Ranking minibinder variants against NrdR

The target is the bacterial transcriptional repressor NrdR.

Target sequence: MKCPFCNNTDTQVKDSRPTEDNATIRRRRTCMECQARFTTFERVQLRELNVLKQDGRREIFDRDKLLRSLKLPLQKRPVDSTAIECAVNSIIRRLEETGDTDVTSQMIGEQVMAELAELDSVAYVRYASIYKDFREVSDFNTFVSNLNEKIKKAAQS

Starting binder: GLFENISDEILEGLLEFEKGFSKEPDEYFELVLDISKEDNERTKRRFYELMSVLRKVREERRRARQ

In silico complex, binder last:
């Protein structure tokens, strides 16, 4: 750690203690060149995610917006708030694992589809009826037919 | 026929979903599509066309049970 007073890099940690909230580590440091004492704080820094919109705009990722986009198709479905919160956290974790600070709204939509498929098949179909942007009603019929076959197959195994 | 094998649960679930749109339809489409351009109008038209077809399927099933 560089000394803030003389710029020498020979500085030593003399004491390390967590703060009362356990979210930060306070470190007492001494510069071996100029004998100055100074304190540093170490805390978790989560990456800020940005959403690239289809029109090229960038906006900050909004957790509450994601939560609402899951809650909407789940209205009056037998899925509790704990399961919805877990799904939101799983989506955020997968988005952060890409390593990029920018994600597309399309990537988010695919993650919502994946979580809804695990949570409730009716909610999954509700979301797909808008998100998939089917050109014709027959394309949606094909989608639902394929889903019914997958459900039948899972129930038989 | 279209949707001849759709489950009653999915059919009713989609039609119930549409009933929620009657109050704030633009907000719901924007939330799901996350866009703010004319594509919302095409998607809305297709969504309501879909619901019209599903209502006909539901009515046909109700008559067949009489």
């Amino acid at each position: 750690m560089k000394c803030p007073f003389c710029n020498n890099t020979d500085t030593q940690v003399k004491d390390s203690r967590p703060t009362e909230d356990n979210a930060t580590i306070r470190r007492r440091r001494t510069c071996m060149e100029c004998q100055a004492r100074f304190t540093t704080f170490e805390r978790v820094q989560l990456r800020e995610l940005n959403v690239l919109k289809q029109d090229g705009r960038r906006e900050i990722f909004d957790r509450d917006k994601l939560l609402r986009s899951l809650k909407l198709p789940l209205q009056k479905r037998p899925v509790d708030s704990t399961a919805i919160e877990c799904a939101v956290n799983s989506i955020i974790r997968r988005l952060e694992e890409t390593g990029d600070t920018d994600v597309t709204s399309q990537m988010i939509g695919e993650q919502v589809m994946a979580e809804l498929a695990e949570l409730d098949s009716v909610a999954y179909v509700r979301y797909a009826s808008i998100y998939k942007d089917f050109r014709e009603v027959s394309d949606f019929n094909t989608f639902v037919s394929n889903l019914n076959e997958k459900i039948k197959k899972a129930a038989q195994s | 026929g279209l949707f001849e094998n759709i489950s009653d649960e999915i059919l009713e679930g989609l039609l119930e979903f549409e009933k929620g749109f009657s109050k704030e339809p633009d907000e719901y489409f924007e939330l799901v599509l996350d866009i703010s351009k004319e594509d919302n109008e095409r998607t809305k038209r297709r969504f309501y066309e879909l619901m019209s077809v599903l209502r006909k399927v539901r009515e046909e099933r109700r008559r067949a049970r009489q």

All structures and binding effects described here are computed predictions, and none has been measured in an experiment.

Trial 1. The swap is binder Phe3 to Asn, in the N-terminal loop, where the ring lies against target Val137, Phe140 and Asn141. Computed binding goes up, and this variant becomes the working design. Asn3 makes no lasting contact, but binder Leu2 now reaches target Phe140 and binder Asn5 hydrogen bonds to target Asn141. Removing the ring may let its neighbours settle more favorably, despite some lost packing elsewhere.

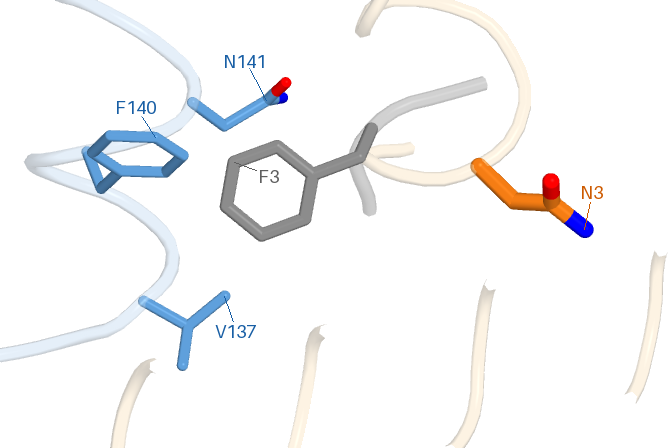
Phe3 to Asn, with the old side chain in gray, the new one in orange, and target Val137, Phe140 and Asn141 in blue. Only one of the repeated predictions is pictured each time, with dashes for its possible hydrogen bonds; the text follows the consensus of the predictions, so the two can differ.

Trial 2. Binder Phe17 to Tyr adds a hydroxyl to a helix 1 ring that touches target Arg126 and Ile130. The swap is predicted to be harmless, but with no gain it is not kept. Tyr17 stays on Arg126 and trades Ile130 for target Pro73, apparently an even exchange.

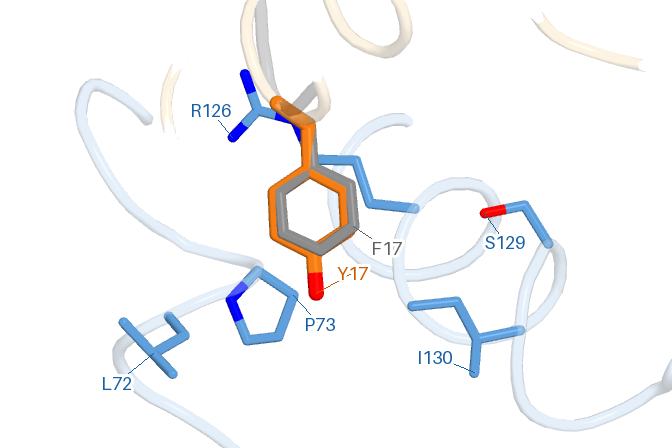
Phe17 to Tyr among target Leu72, Pro73, Arg126, Ser129 and Ile130.

Trial 3. Binder Glu38 to Thr falls in the loop between helices 2 and 3. The glutamate rests on target Lys53 and Gln54 and hydrogen bonds to the Gln54 backbone and target Ser105. Computed binding holds steady, so Glu38 stays. The shorter threonine retains only the packing against Gln54, suggesting that those hydrogen bonds bring little net benefit.

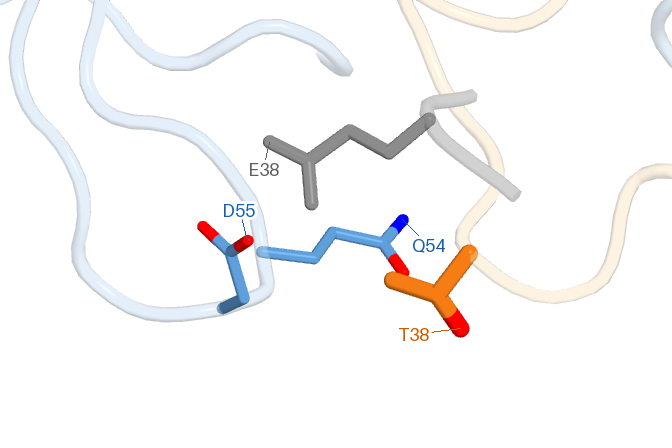
Glu38 to Thr near target Gln54 and Asp55, with the old binder superimposed on the new pose.

Trial 4. In the same loop, binder Ile35 to Gly removes a side chain that contacts target Lys65, Leu66, Ser69 and Ile108. This is predicted to be helpful, and Gly35 joins Asn3 in the working design. The glycine has no stable partner in this model, but binder Glu16 gains a salt bridge to target Arg126, and binder Val32 and Asp34 meet target Tyr131 and Lys53, respectively. Binder Asn5 loses contacts. Glycine's small size and backbone freedom may allow an easier fit around the loop.

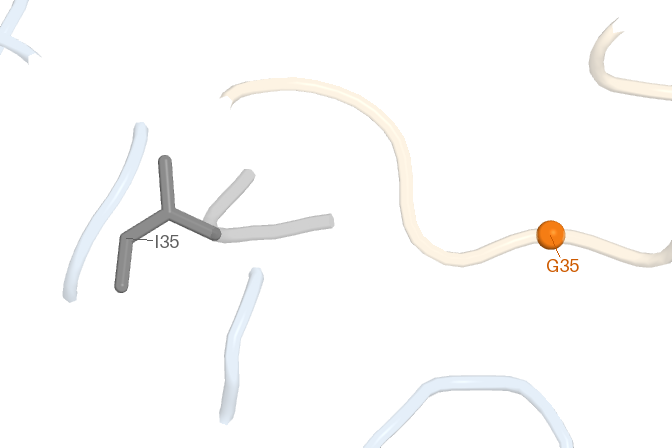
Ile35 to Gly, with the old binder superimposed on the new pose and no target residue near enough to show.

Trial 5. Binder Phe17 to Asp puts a short acid in place of the ring, which now lies against target Pro73 and Arg126. Computed binding is about the same, and Phe17 remains. Asp17 has no consistent contact, while binder Phe21 picks up target Arg126 and binder Glu27 and Tyr28 engage target Leu72. Nearby residues seem able to cover for the missing ring.

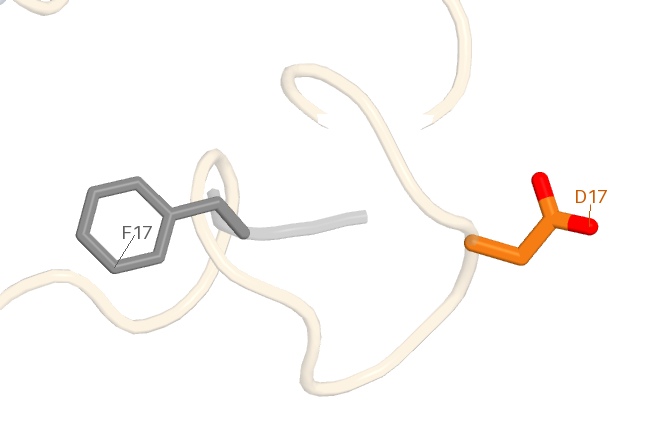
Phe17 to Asp, with the old binder overlaid on the new pose and no target residue within drawing range.

Trial 6. Binder Leu14 to Val shortens a helix 1 side chain nestled against target Val125, Arg126 and Phe140. The swap is predicted to be harmless and is not carried forward. Of those partners, Val14 reaches only Val125, so leucine's extra length appears dispensable.

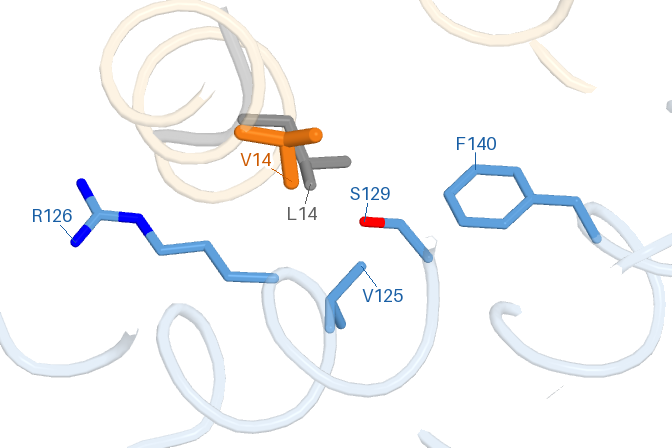
Leu14 to Val beside target Val125, Arg126, Ser129 and Phe140.

Trial 7. On helix 2, binder Val32 to Met changes a residue that sits against target Tyr127, Ile130 and Tyr131. Computed binding stays level, leaving Val32 in place. Methionine touches the same residues. This largely nonpolar patch seems to accept either a compact or a long, flexible hydrophobic side chain.

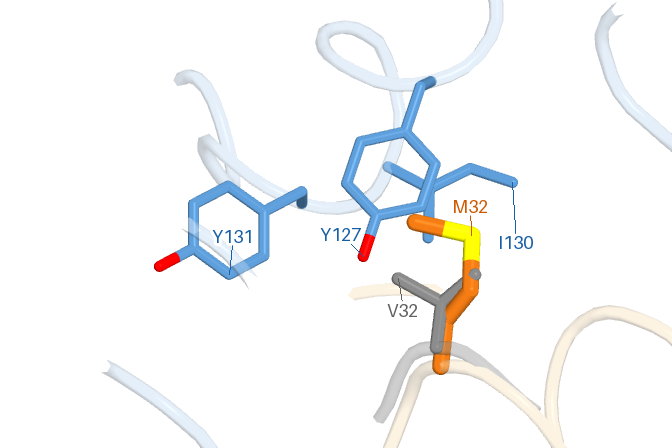
Val32 to Met with target Tyr127, Ile130 and Tyr131.

Trial 8. Binder Glu30 to Asn takes a negative charge off helix 2, where the glutamate only grazes target Lys65. The predicted effect is neutral, and the working design keeps Glu30. Asn30 is just as peripheral, so there is probably little interaction to lose in this pose.

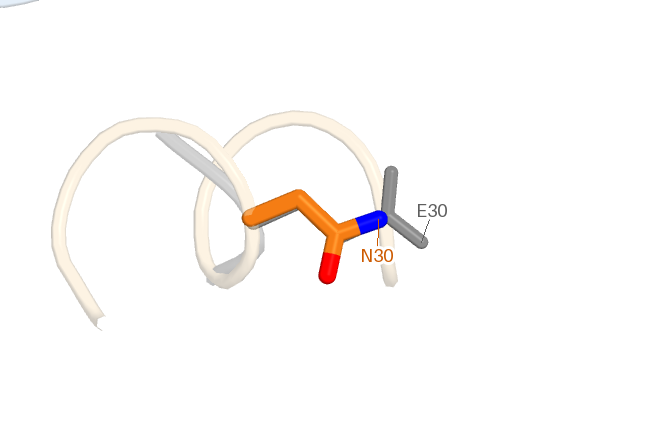
Glu30 to Asn, with no target residue close enough to appear.

Trial 9. Binder Leu31 to Phe enlarges a helix 2 residue that leans on target Lys65 and Arg68. Computed binding hardly moves, and the swap is set aside. The ring lies instead against target Ser69, Leu72, Pro73 and Tyr127. Binder Tyr28 gains a hydrogen bond to target Gln75, while binder Glu16 loses its salt bridge to target Arg126. The gains and losses may cancel.

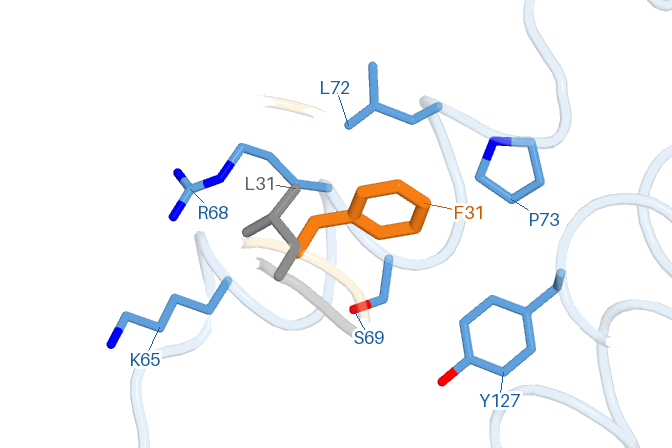
Leu31 to Phe among target Lys65, Arg68, Ser69, Leu72, Pro73 and Tyr127.

Trial 10. Binder Gly13 to Tyr adds an aromatic side chain where the helix 1 backbone hydrogen bonds to target Arg126. Computed binding goes down sharply, so Gly13 stays. The tyrosine contacts target Arg77, Val122 and Arg126, but the backbone hydrogen bond disappears. Binder Leu14, Glu16 and Phe21 also lose their hold on target Phe140, Arg126 and Ile130, respectively. Glycine probably lets the helix lie close to the target, and a bulky ring disturbs that fit over several turns.

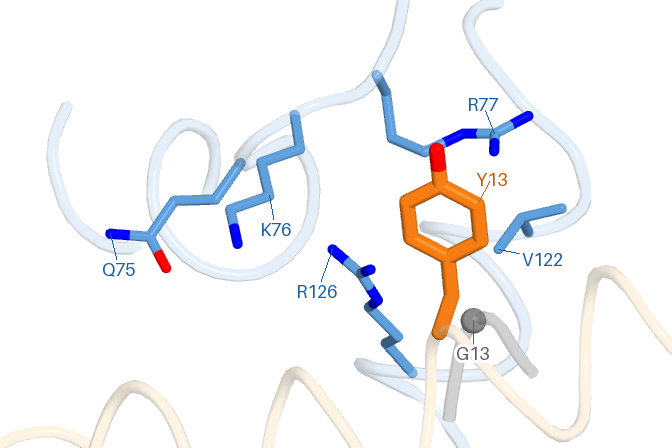
Gly13 to Tyr with target Gln75, Lys76, Arg77, Val122 and Arg126.

Trial 11. Binder Phe29 to Leu replaces a helix 2 ring that rests on target Ile130. The swap is predicted to be helpful, and the working design now carries Asn3, Leu29 and Gly35. Leu29 only brushes Ile130, but binder Phe17 reaches target Leu72 and binder Glu30 forms a salt bridge with target Lys65. Binder Glu16 gives up its bridge to target Arg126, and binder Asp34 leaves target Gln54. The smaller side chain may let the helices seat better, though these mixed changes do not settle the cause.

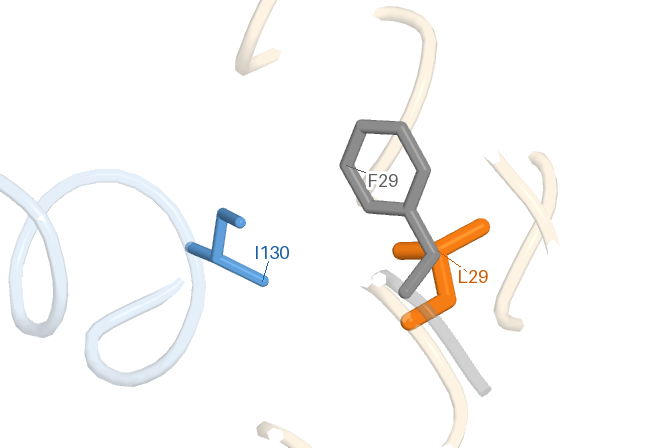
Phe29 to Leu next to target Ile130.

Trial 12. Binder Glu9 to Ile alters a helix 1 residue that forms a salt bridge with target Arg77 and touches target Val122. Computed binding is essentially unchanged, and Glu9 is retained. Isoleucine makes only glancing contact with either partner. The salt bridge seems to add little, as often happens when water competes for the charges.

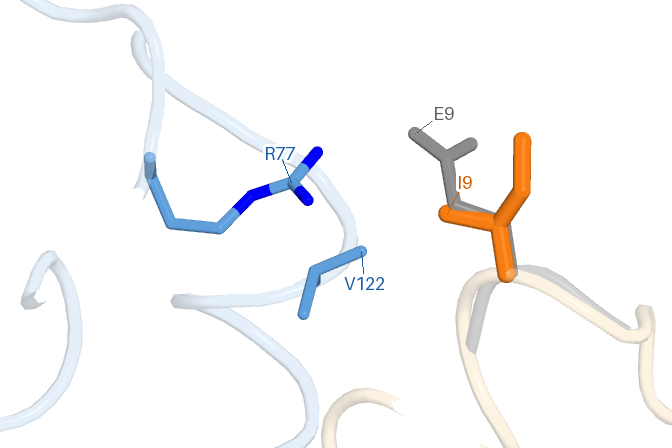
Glu9 to Ile near target Arg77 and Val122.

Trial 13. In the loop after helix 2, binder Ser36 to Leu changes a small polar residue touching target Ser105. This is predicted to be harmless, and the working design stays as it is. Leu36 keeps that contact and extends to target Gln106 and Tyr131. However, the backbones of binder Asp34 and Gly35 lose hydrogen bonds to target Lys53 and Gln54, which may offset the added packing.

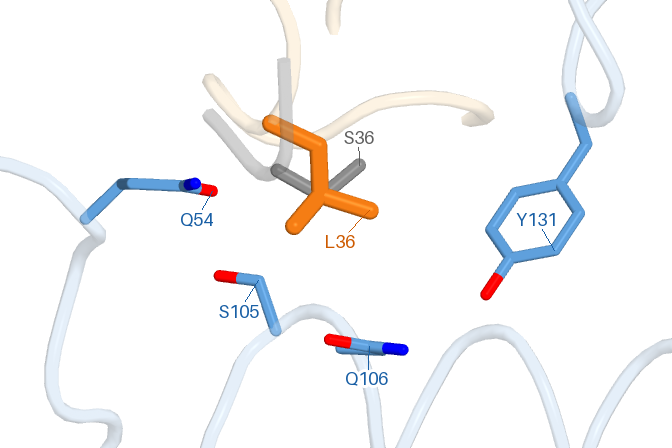
Ser36 to Leu among target Gln54, Ser105, Gln106 and Tyr131.

Trial 14. Binder Ile6 to Val trims a carbon from an N-terminal loop residue lying on target Phe140. No real change in binding is predicted, so Ile6 remains. Val6 contacts target Val144 instead, and one nonpolar contact plausibly stands in for the other.

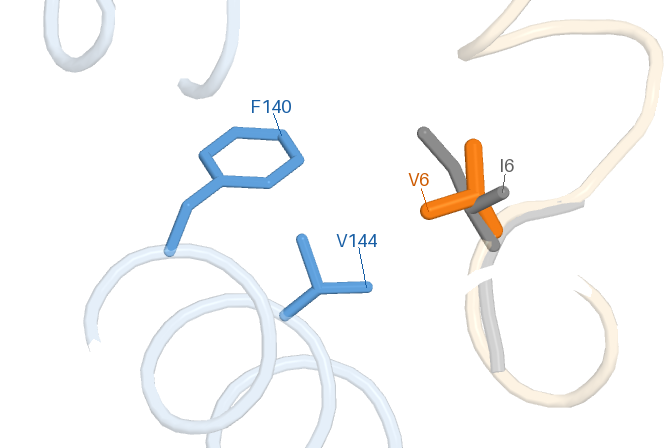
Ile6 to Val beside target Phe140 and Val144.

Trial 15. Binder Asp34 to Gly removes a loop carboxylate that pairs with target Lys53 and Lys65, touches target Ser105 and sits near the like charge of target Glu59. Computed binding comes out about even, and Asp34 is kept. The Gly34 backbone hydrogen bonds to target Arg57 and to the backbones of target Gln54 and Asp55. These bonds, along with relief from charge repulsion, may make up for the lost salt bridges.

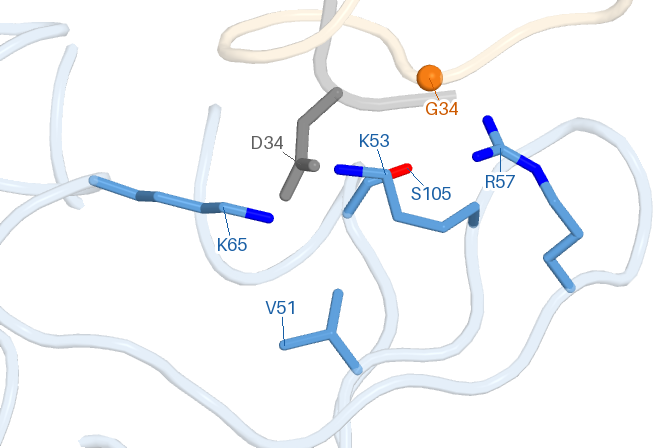
Asp34 to Gly with target Val51, Lys53, Arg57, Lys65 and Ser105.

Trial 16. On helix 3, binder Thr43 to Arg replaces a residue that fits against target Ile130 and Asp133 and hydrogen bonds to the latter. The swap is predicted to be harmful and is dropped. Arg43 hydrogen bonds to the backbones of target Ile130 and Tyr131, and touches Asp133 without forming a salt bridge. Meanwhile, binder Phe17, Glu30 and Val32 lose interactions with target Leu72, Lys65 and Tyr127, respectively. Making room for the long side chain probably shifts the other helices.

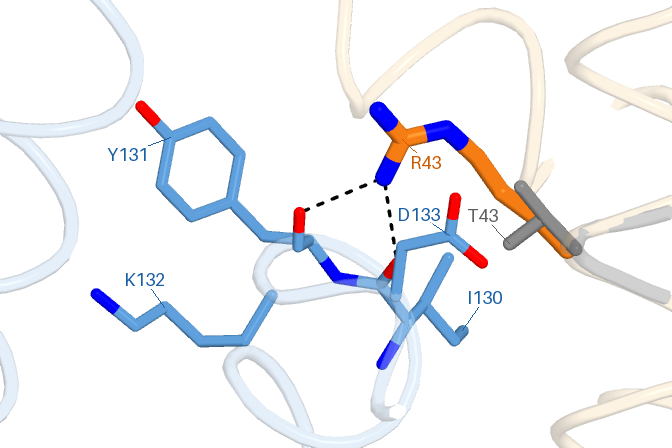
Thr43 to Arg alongside target Ile130, Tyr131, Lys132 and Asp133.

Trial 17. Binder Arg42 to Lys keeps the positive charge of a helix 3 residue that forms a salt bridge with target Asp133. Computed binding is little affected, and Arg42 stays. Lys42 scarcely reaches the aspartate. That bridge may be expendable because binder Thr43 and Arg46 also engage Asp133.

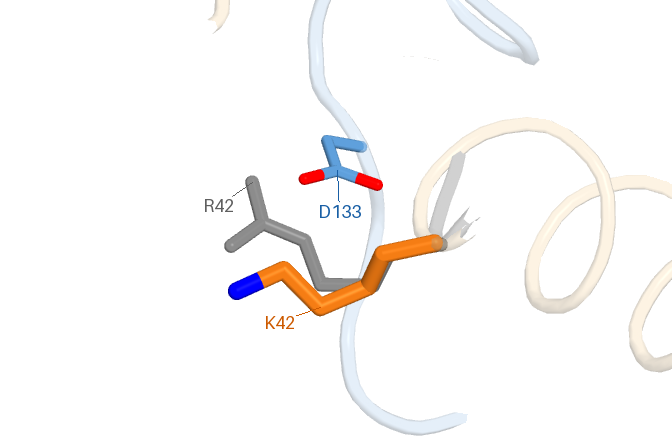
Arg42 to Lys near target Asp133.

The best design overall combines Phe3 to Asn, Phe29 to Leu and Ile35 to Gly. Its predicted binding is far better than that of the starting binder, and its interface is modelled with confidence.

Final binder: GLNENISDEILEGLLEFEKGFSKEPDEYLELVLDGSKEDNERTKRRFYELMSVLRKVREERRRARQ

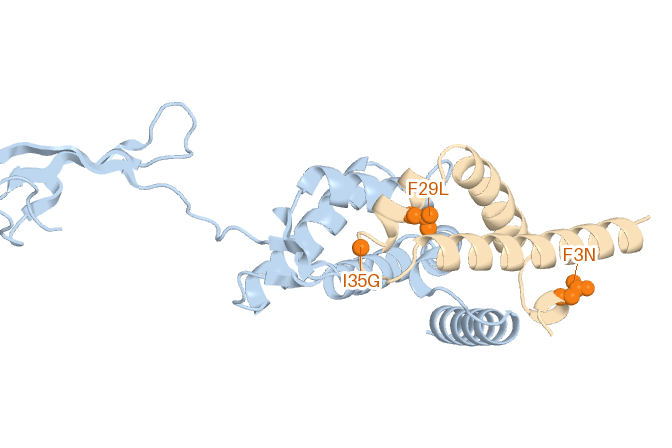
The final complex, with NrdR in pale blue, the binder in pale orange and the changes at Asn3, Leu29 and Gly35 as orange spheres.

The predictions favor a binder that covers NrdR's nonpolar helical surface with hydrophobic side chains. Target Ile130 is central, surrounded by binder Phe17, Phe21, Tyr28, Val32, Leu33 and Phe47. Binder Ile10 and Leu14 cover target Val125, while binder Leu2, Ile6, Leu14 and Leu50 meet target Phe140. The alternative hydrophobic residues tried at binder positions 6, 14, 31 and 32 are tolerated, and position 17 accepts even Asp. The others in this group are not varied, so their roles are inferred from contacts alone.

The clearest predicted preferences are for less bulk at particular binder positions: Gly over Tyr at 13, facing target Arg126, and a compact, hydrogen-bonding Thr over Arg at 43, facing target Asp133. Polar Asn is favored over Phe at 3, Leu over Phe at 29, and flexible Gly over Ile at 35, where the final backbone pairs with that of target Gln54. Acidic binder residues at 9 and 34 and a basic one at 42 complement nearby target charges, but each can give up its salt bridging with little computed effect.

The predictions argue most against a large side chain at binder position 13 or 43. More generally, they favor preserving the fit of the whole interface over adding local contacts that cost interactions elsewhere.